Client: The target is a GAF domain-containing protein from Paenibacillaceae.

Target sequence: MKPTSGCYQVMIDQLREQMGYDFVSLAFAESAIKDFVLTWKYASGNLNNRYKRIVLQSGKGVAGIVFKTGSPMLVPRVDEVLQPQEMYNFPILLSERLTSLAALPLYLADRVEGVLLAGYRGEQRMSQEDLLQLYEWLQGQFGDFEIKELIP

Starting minibinder sequence: NESEEELEEEMRKAYEEVMKELKELAKEAGLESEFEELKKLVKNFLEHYSFDDPDELKEVMALAKEHAKKLLPRKRNQ

Folding the sequences together gives this model.
């Protein structure tokens, strides 16, 4: 069940397959001149490569909000939670055509260093039980050395 | 450098073309008062991206336009 190395791609592929998500991605915080930016570094089930071009400031987009708050984001159904015009604030939702999602902060040394997103494109709801299962799954997967090895 | 200036010019032209098309669609729908808000939304959306490739810019502009058409209901027949 657990990834055997610091390879985040293998881990998110396993997560997507085992839990049945349509899309899983990892964003990591990087230092910029004045602040941190978050970019999606790994993806599984992605429709294309546009996710790589998304760059989010703290508090912007799914990853930026989770990074800033340090709290999970749960969107059981996008069309029940967001007005259509609000979709422009969430490029990963538009780019990957997600209809539901959960996103979790990933901590290293008491700081948020990344964000994991899992989502569906169909009729599935992302439930609070799914969020708890993601937490439980991730607790056994992120050894200290795996997070540190992915920082370039 | 010239490559960055060329990309910036292509981005400007593509942005202007999409905004022109969106303005015409809003006019046809009788929703000109909503166009300025739509323009702001699309601009903010694009600010979340960093492009190295003009074709990727065009793809993201197409995504923004596709979603914008969903916001203009009088012209959708749906």
């Amino acid at each position: 069940m657990k990834p055997t190395s610091g390879c985040y791609q293998v881990m998110i592929d396993q997560l997507r397959e085992q839990m049945g998500y349509d899309f899983v991605s990892l964003a990591f915080a990087e230092s910029a001149i004045k602040d941190f930016v978050l970019t999606w570094k790994y993806a599984s089930g992605n429709l294309n490569n546009r996710y790589k071009r998304i760059v989010l400031q703290s508090g912007k987009g799914v990853a930026g909000i989770v990074f800033k708050t340090g709290s999970p984001m749960l969107v059981p159904r996008v069309d029940e939670v967001l007005q259509p015009q609000e979709m422009y604030n969430f490029p990963i939702l538009l780019s990957e055509r997600l209809t539901s999602l959960a996103a979790l902060p990933l901590y290293l040394a008491d700081r948020v260093e990344g964000v994991l997103l899992a989502g569906y494109r169909g009729e599935q709801r992302m439930s609070q039980e799914d969020l708890l299962q993601l937490y439980e799954w991730l607790q056994g997967q992120f050894g200290d050395f795996e997070i540190k090895e992915l920082i370039p | 450098n010239e490559s960055e200036e060329e990309l910036e010019e292509e981005m400007r032209k593509a942005y202007e073309e999409v905004m022109k098309e969106l303005k015409e669609l809003a006019k046809e729908a009788g929703l000109e008062s909503e166009f300025e808000e739509l323009k702001k939304l699309v601009k903010n959306f694009l600010e979340h991206y960093s492009f190295d490739d003009p074709d990727e810019l065009k793809e993201v502009m197409a995504l923004a336009k596709e979603h914008a058409k969903k916001l203009l209901p009088r012209k959708r027949n749906q």

Consultant: All structures and binding effects here come from computation, not measurement.

Client: Describe the change in predicted affinity resulting from L41F and Y49L in the binder.

Consultant: Predicted affinity falls sharply. In the starting binder, Leu41 on helix 2 rests against the target's Gln85 and Tyr88, while the loop residue Tyr49 lies against its Arg53, Ile54 and Pro91. The mutant cannot be placed reliably on the target, so its contacts are unknown, and neither substitution can be blamed alone. The starting design remains the parent sequence.

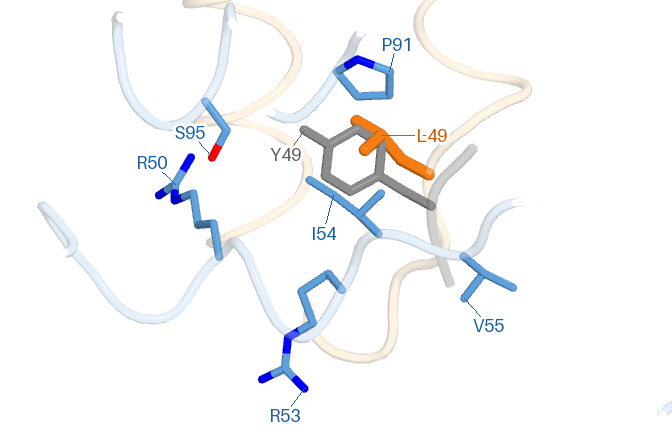
Y49L is shown with the old side chain in gray, the new one in orange and target residues, including Arg53, Ile54 and Pro91, in blue. The close-ups each come from a single predicted structure, whose polar contacts are dashed; some don't hold up in repeat predictions, and the text doesn't count them.

Client: Can you tell me whether binding gets worse or better with the Y49F mutant?

Consultant: Most likely neither. Phenylalanine meets the same target residues as tyrosine, Arg53, Ile54 and Pro91, which suggests that the hydroxyl contributes little. The parent sequence is unchanged.

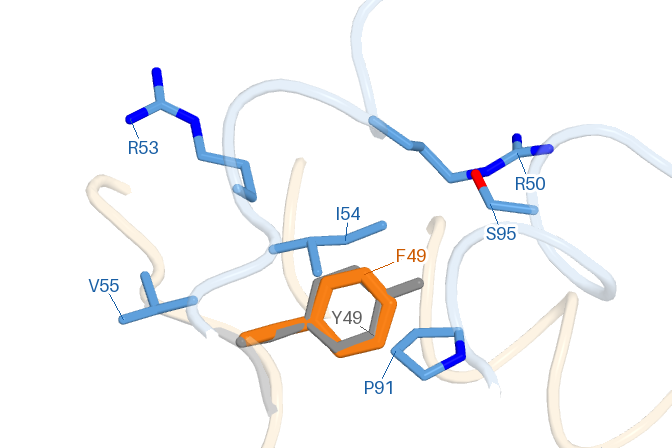
Y49F is shown with the target's Arg53, Ile54 and Pro91.

Client: How would binding shift if the binder took on A68M?

Consultant: It would likely weaken. Ala68, on binder helix 3, hydrogen bonds through its backbone to the target's Tyr88. Methionine keeps that bond and adds packing against the tyrosine, but extra contact need not mean a better fit, and there may be too little room for a long side chain. Alanine stays.

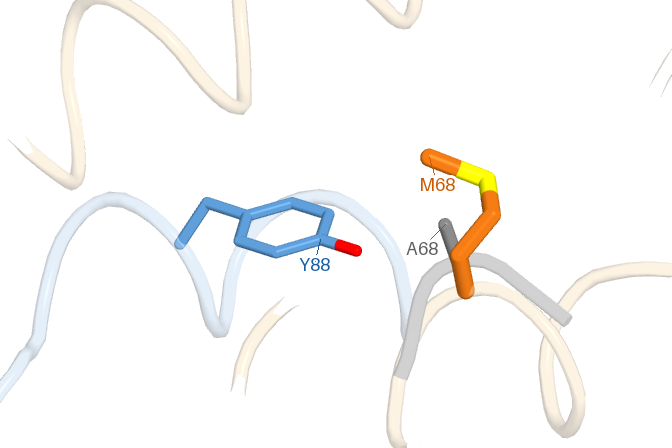
A68M is shown beside the target's Tyr88.

Client: If E47I and L63I were the only differences from the parent sequence, would binding remain the same?

Consultant: No, it is predicted to decrease. On binder helix 2, Glu47 only grazes the target's Val55, and isoleucine there makes no lasting contact. On helix 3, Ile63 meets the target's Leu94 and Ser95 as leucine does. Elsewhere, binder Glu59 gains a salt bridge to target Arg50, but binder Glu66 loses its bridge to target Arg97, and binder Glu56 stops packing against target Arg53. The branched isoleucines may shift the helices, and neither is kept.

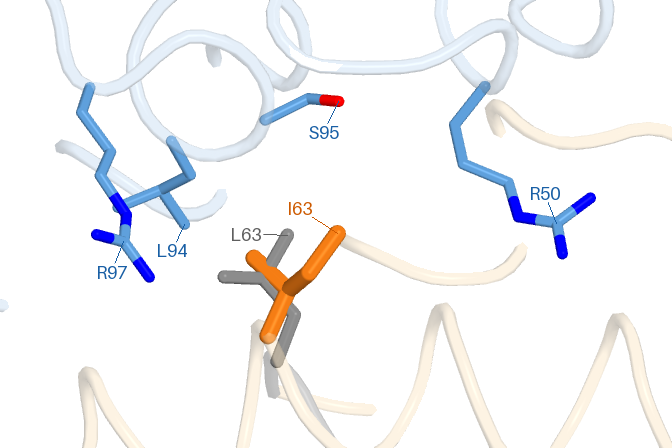
L63I is shown with the target's Arg50, Leu94, Ser95 and Arg97.

Client: Categorise H48F with Y49F: affinity-enhancing, affinity-reducing or affinity-neutral.

Consultant: Affinity-enhancing, by prediction. His48, at the end of binder helix 2, shares a backbone hydrogen bond with the target's Val55 and touches its Leu56, Lys60 and Pro91. Phe48 preserves the bond and trades the Lys60 contact for Asn89, while Phe49 keeps the tyrosine's contacts. Since Y49F alone is neutral, H48F probably supplies the gain, perhaps because a nonpolar ring better suits Leu56 and Pro91. This double mutant becomes the parent sequence.

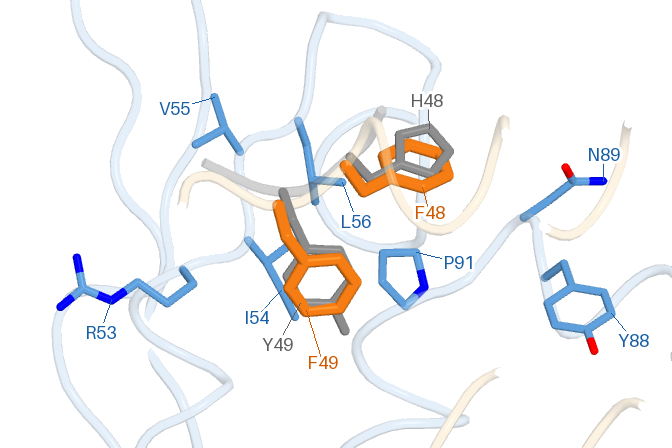
H48F and Y49F are shown with the target's Arg53, Ile54, Val55, Leu56, Asn89 and Pro91.

Client: Describe the change in predicted affinity resulting from E66F and L71V.

Consultant: Predicted affinity holds steady. Both sit on binder helix 3. Phe66 gives up the salt bridge to the target's Arg97 and finds no stable partner, while Val71 still reaches the target's Pro84 and Gln85. The bridge appears dispensable, unless the two substitutions offset each other. Neither is carried forward.

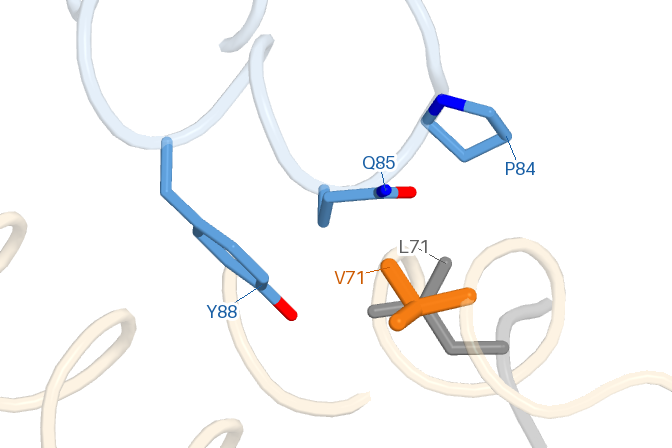
L71V is shown with the target's Pro84, Gln85 and Tyr88.

Client: Does binding get worse or better with F45M and E59Q?

Consultant: Worse, most likely. Phe45, on binder helix 2, spans the target's Tyr88, Pro91 and Leu94, whereas methionine reaches only Tyr88. On helix 3, Glu59 has no persistent contact, and glutamine merely brushes the target's Arg50. Binder Leu71 gains contact with Tyr88, but that plausibly cannot replace a broad ring covering a hydrophobic patch. The pair is dropped.

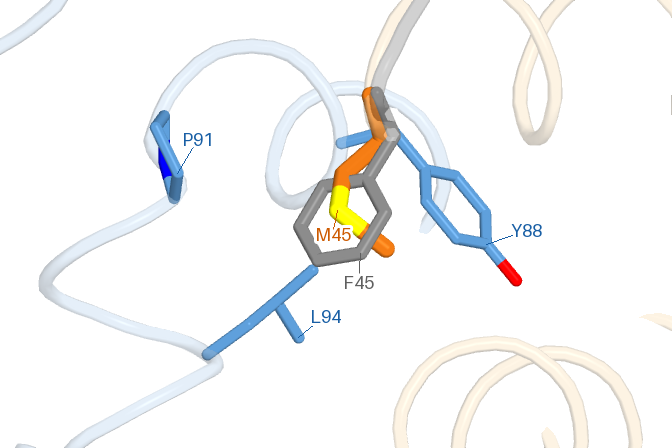
F45M is shown with the target's Tyr88, Pro91 and Leu94.

Client: How would binding shift if the binder took on L63M and A68I?

Consultant: It would likely weaken a great deal. Met63 adds the target's Arg50 to its contacts with Leu94 and Ser95, and Ile68 presses against target Tyr88 while keeping its backbone bond. However, binder His67 switches its hydrogen bond from target Pro84 to Tyr88, binder Val42 leaves Tyr88, and binder Glu66 loses its salt bridge. Added bulk may be displacing the helices, so the fit suffers elsewhere. The parent sequence stands.

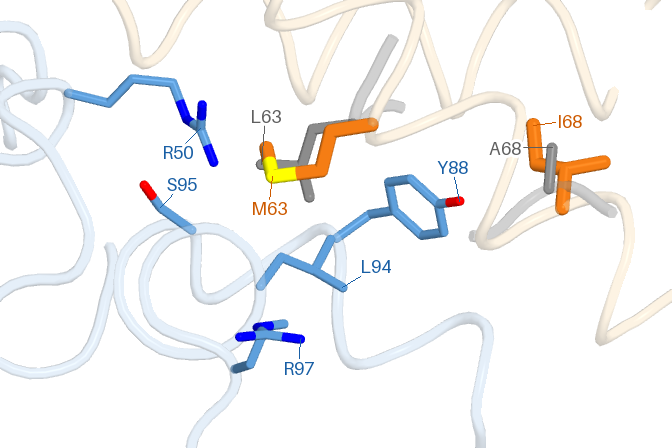
L63M and A68I are shown with the target's Arg50, Tyr88, Leu94 and Ser95.

Client: If A64L and A68F were the only differences from the parent sequence, would binding remain the same?

Consultant: No, it is expected to decrease. Both helix 3 alanines make backbone hydrogen bonds to the target's Tyr88, and both bonds vanish: Leu64 leans on the ring instead, and Phe68 hardly reaches it. Binder Leu71 gains contact with Tyr88, but Val42 loses it, and His67 loses its bond to target Pro84. Large side chains seem to hold the tyrosine away from the binder's backbone. Both alanines stay.

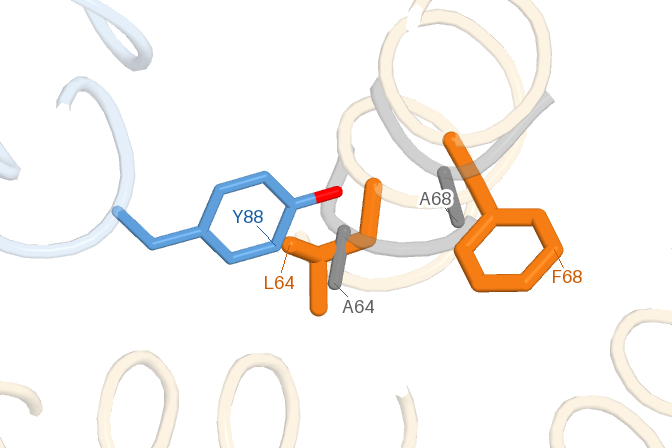
A64L and A68F are shown with the target's Tyr88.

Client: Categorise H67V: affinity-enhancing, affinity-reducing or affinity-neutral.

Consultant: Affinity-reducing, as modelled. His67, on binder helix 3, hydrogen bonds to the backbone of the target's Pro84 and nestles against that residue, Met87, Tyr88 and Leu94. Valine, shorter and with no polar side-chain group, retains only Tyr88 and Leu94. Binder Leu63 also loses Leu94, and a new salt bridge from binder Glu59 to target Arg50 apparently cannot compensate. Histidine is retained.

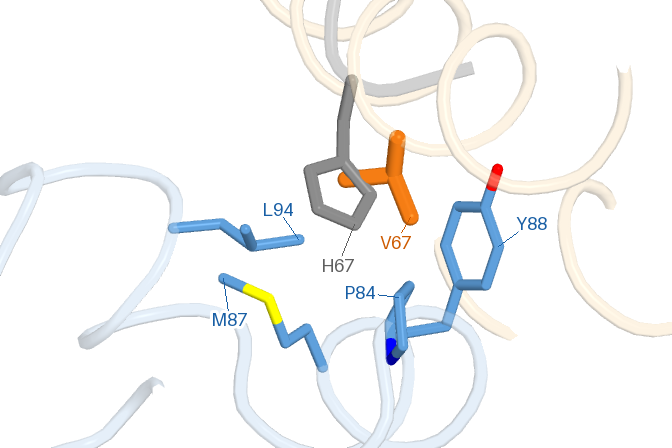
H67V is shown with the target's Pro84, Met87, Tyr88 and Leu94.

Client: Describe the change in predicted affinity resulting from L38E and D52E.

Consultant: Predicted affinity falls. In the binder's loop, Glu52 keeps the aspartate's packing and salt bridge with the target's Arg53. On helix 2, Leu38 only skims target Tyr88, whereas Glu38 lies against it and hydrogen bonds to it, and the bond from binder Ala64 disappears. Glutamate may compete for the tyrosine hydroxyl or be costly to bury, though its effect is not isolated. Neither substitution is kept.

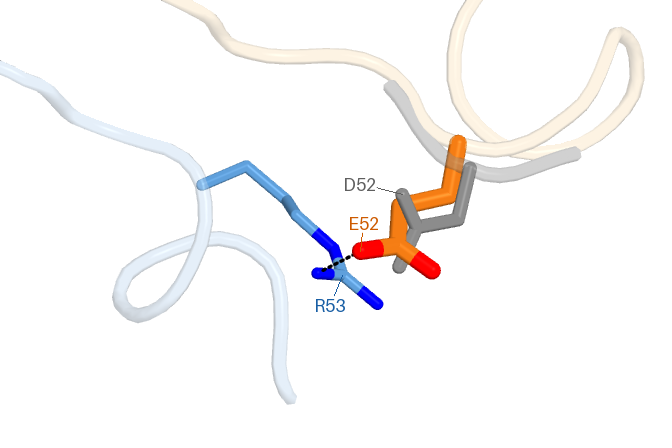
D52E is shown beside the target's Arg53.

Client: Can you tell me whether binding gets worse or better with F45L and A64G?

Consultant: Worse, most likely. Leu45 still touches the target's Tyr88, Pro91 and Leu94, and Gly64 keeps the backbone bond to Tyr88, although binder Val42 loses that tyrosine. The contacts explain little here. Leucine may fill the patch less fully, or glycine may loosen helix 3. The parent sequence is unchanged.

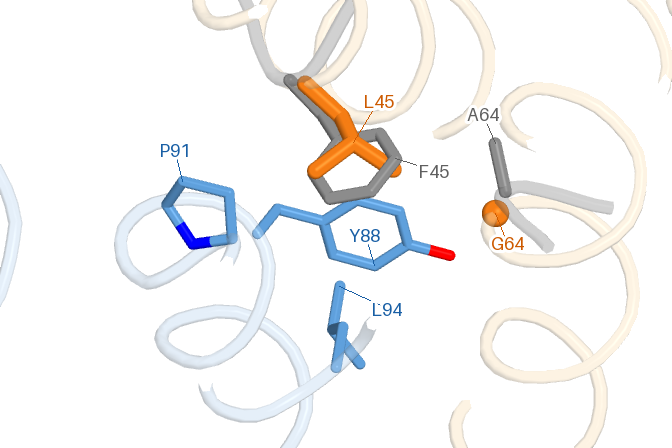
F45L and A64G are shown with the target's Tyr88, Pro91 and Leu94.

Client: How would binding shift if the binder took on L63K?

Consultant: It would likely weaken severely. Leu63 sits against the target's Leu94 and Ser95. Lysine keeps only Leu94 and brings a positive charge near the target's Arg97, whose salbridge partner, binder Glu66, is lost to it. Since the E66F mutant gives up that bridge with little apparent cost, repulsion and poorer nonpolar packing are the likelier causes. Leucine stays.

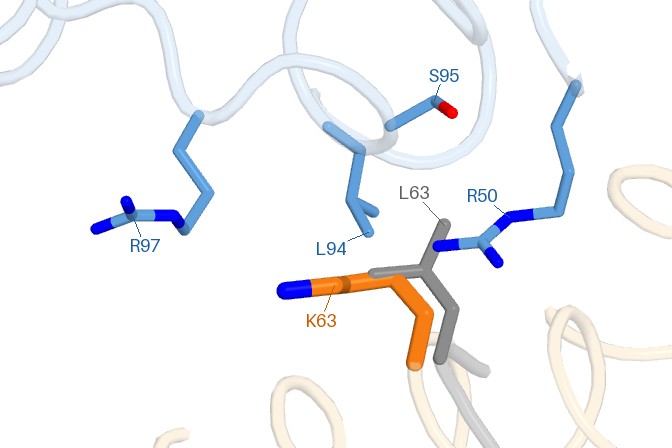
L63K is shown with the target's Leu94, Ser95 and Arg97.

Client: If H67Q and A68I were the only differences from the parent sequence, would binding remain the same?

Consultant: No, it is predicted to decrease. Gln67 preserves the hydrogen bond to the target's Pro84 and the contacts with Met87, Tyr88 and Leu94, but no longer packs against the proline. Ile68 keeps its backbone bond and adds bulk against Tyr88. Crowding would agree with A68M, though glutamine may share the blame. Both are set aside.

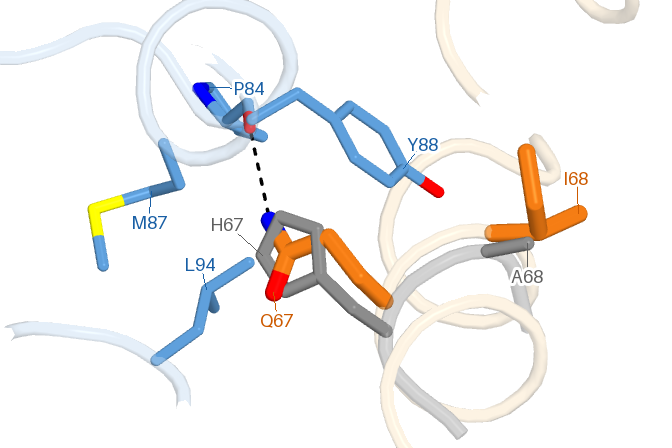
H67Q and A68I are shown with the target's Pro84, Met87, Tyr88 and Leu94.

Client: Categorise F45W with A68V: affinity-enhancing, affinity-reducing or affinity-neutral.

Consultant: Strongly affinity-reducing, by prediction. Trp45 covers the same target residues as phenylalanine, but Val68 loses the backbone bond to target Tyr88 and scarcely meets it. Binder His67 redirects its hydrogen bond from target Pro84 to Tyr88, the binder's Val42 and Leu71 lose the target's Tyr88 and Gln85 respectively, and binder Lys70 approaches the like-charged target Arg97. Enlarging two neighbours of Tyr88 may distort the whole fit. The mutant is discarded.

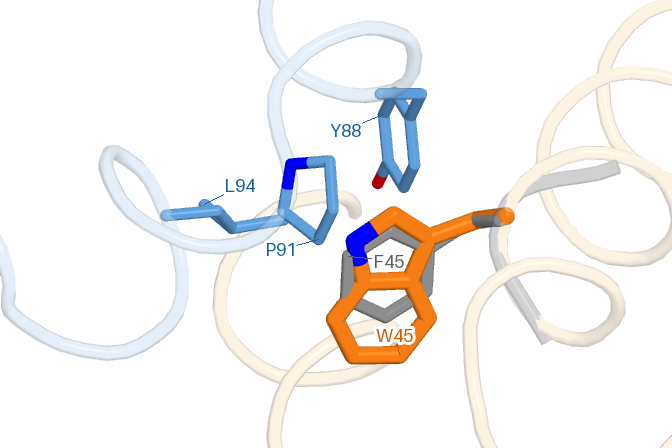
F45W is shown with the target's Tyr88, Pro91 and Leu94.

Client: Describe the change in predicted affinity resulting from R74W.

Consultant: Predicted affinity rises. Arg74, near the end of binder helix 3, has no lasting contact with the target. Tryptophan settles against the target's Gln83 and Pro84, probably extending the interface at an edge where a large, flat ring has room. This substitution is kept.

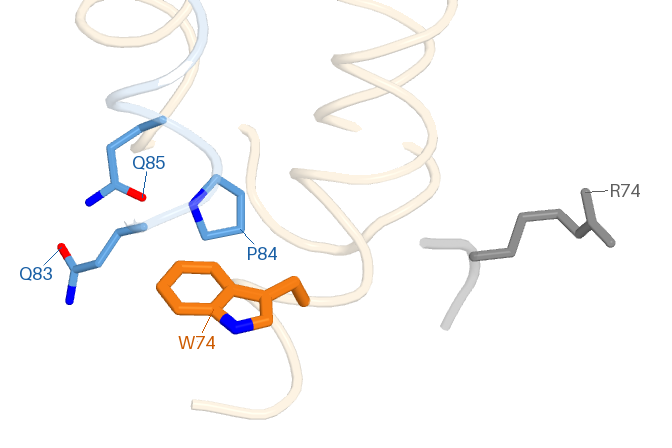
R74W is shown with the target's Gln83, Pro84 and Gln85, with the old binder laid onto the new pose.

Client: Which design is best overall?

Consultant: The one carrying H48F, Y49F and R74W. It is predicted to bind far better than the starting design, and its interface is modelled with confidence.

Final sequence: NESEEELEEEMRKAYEEVMKELKELAKEAGLESEFEELKKLVKNFLEFFSFDDPDELKEVMALAKEHAKKLLPWKRNQ

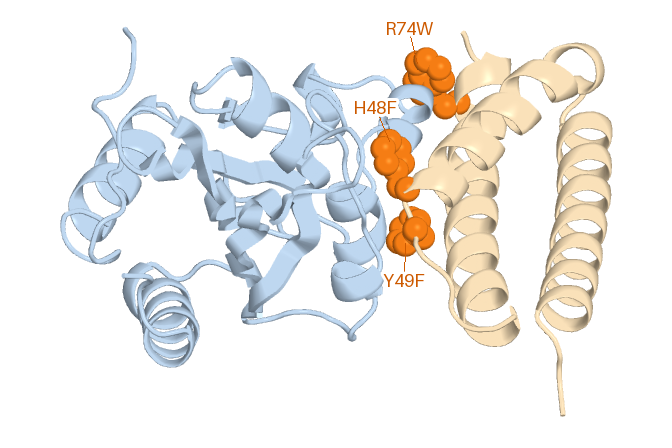
The final complex is shown with the target in pale blue, the binder in pale orange and the side chains that differ from the start as orange spheres.

Client: What does this target want from a binder?

Consultant: The predictions favor a close fit around the target's Tyr88. The binder's Leu41, Val42 and Phe45 supply nonpolar packing, small alanines at 64 and 68 leave the backbone accessible for hydrogen bonds, and His67 both packs there and bonds to target Pro84.

They also favor phenylalanine at binder position 48 against target Leu56 and Pro91, phenylalanine or tyrosine at 49, leucine at 63 against target Leu94, and tryptophan at 74 against target Gln83 and Pro84. Backbone bonds from the binder's Phe48 and Ser50 to the target's Val55 and Arg53 complete the site, along with salt bridges from binder Asp52 and Glu56 to that arginine.

They disfavor enlarging binder Ala68, placing a positive charge at 63 and shortening His67 to valine. Replacing Phe45 or Ala64 also looks unfavorable, though that evidence comes only from paired substitutions. New aromatic rings fare best at the edges of the site, with the fit around the target's Tyr88 left intact.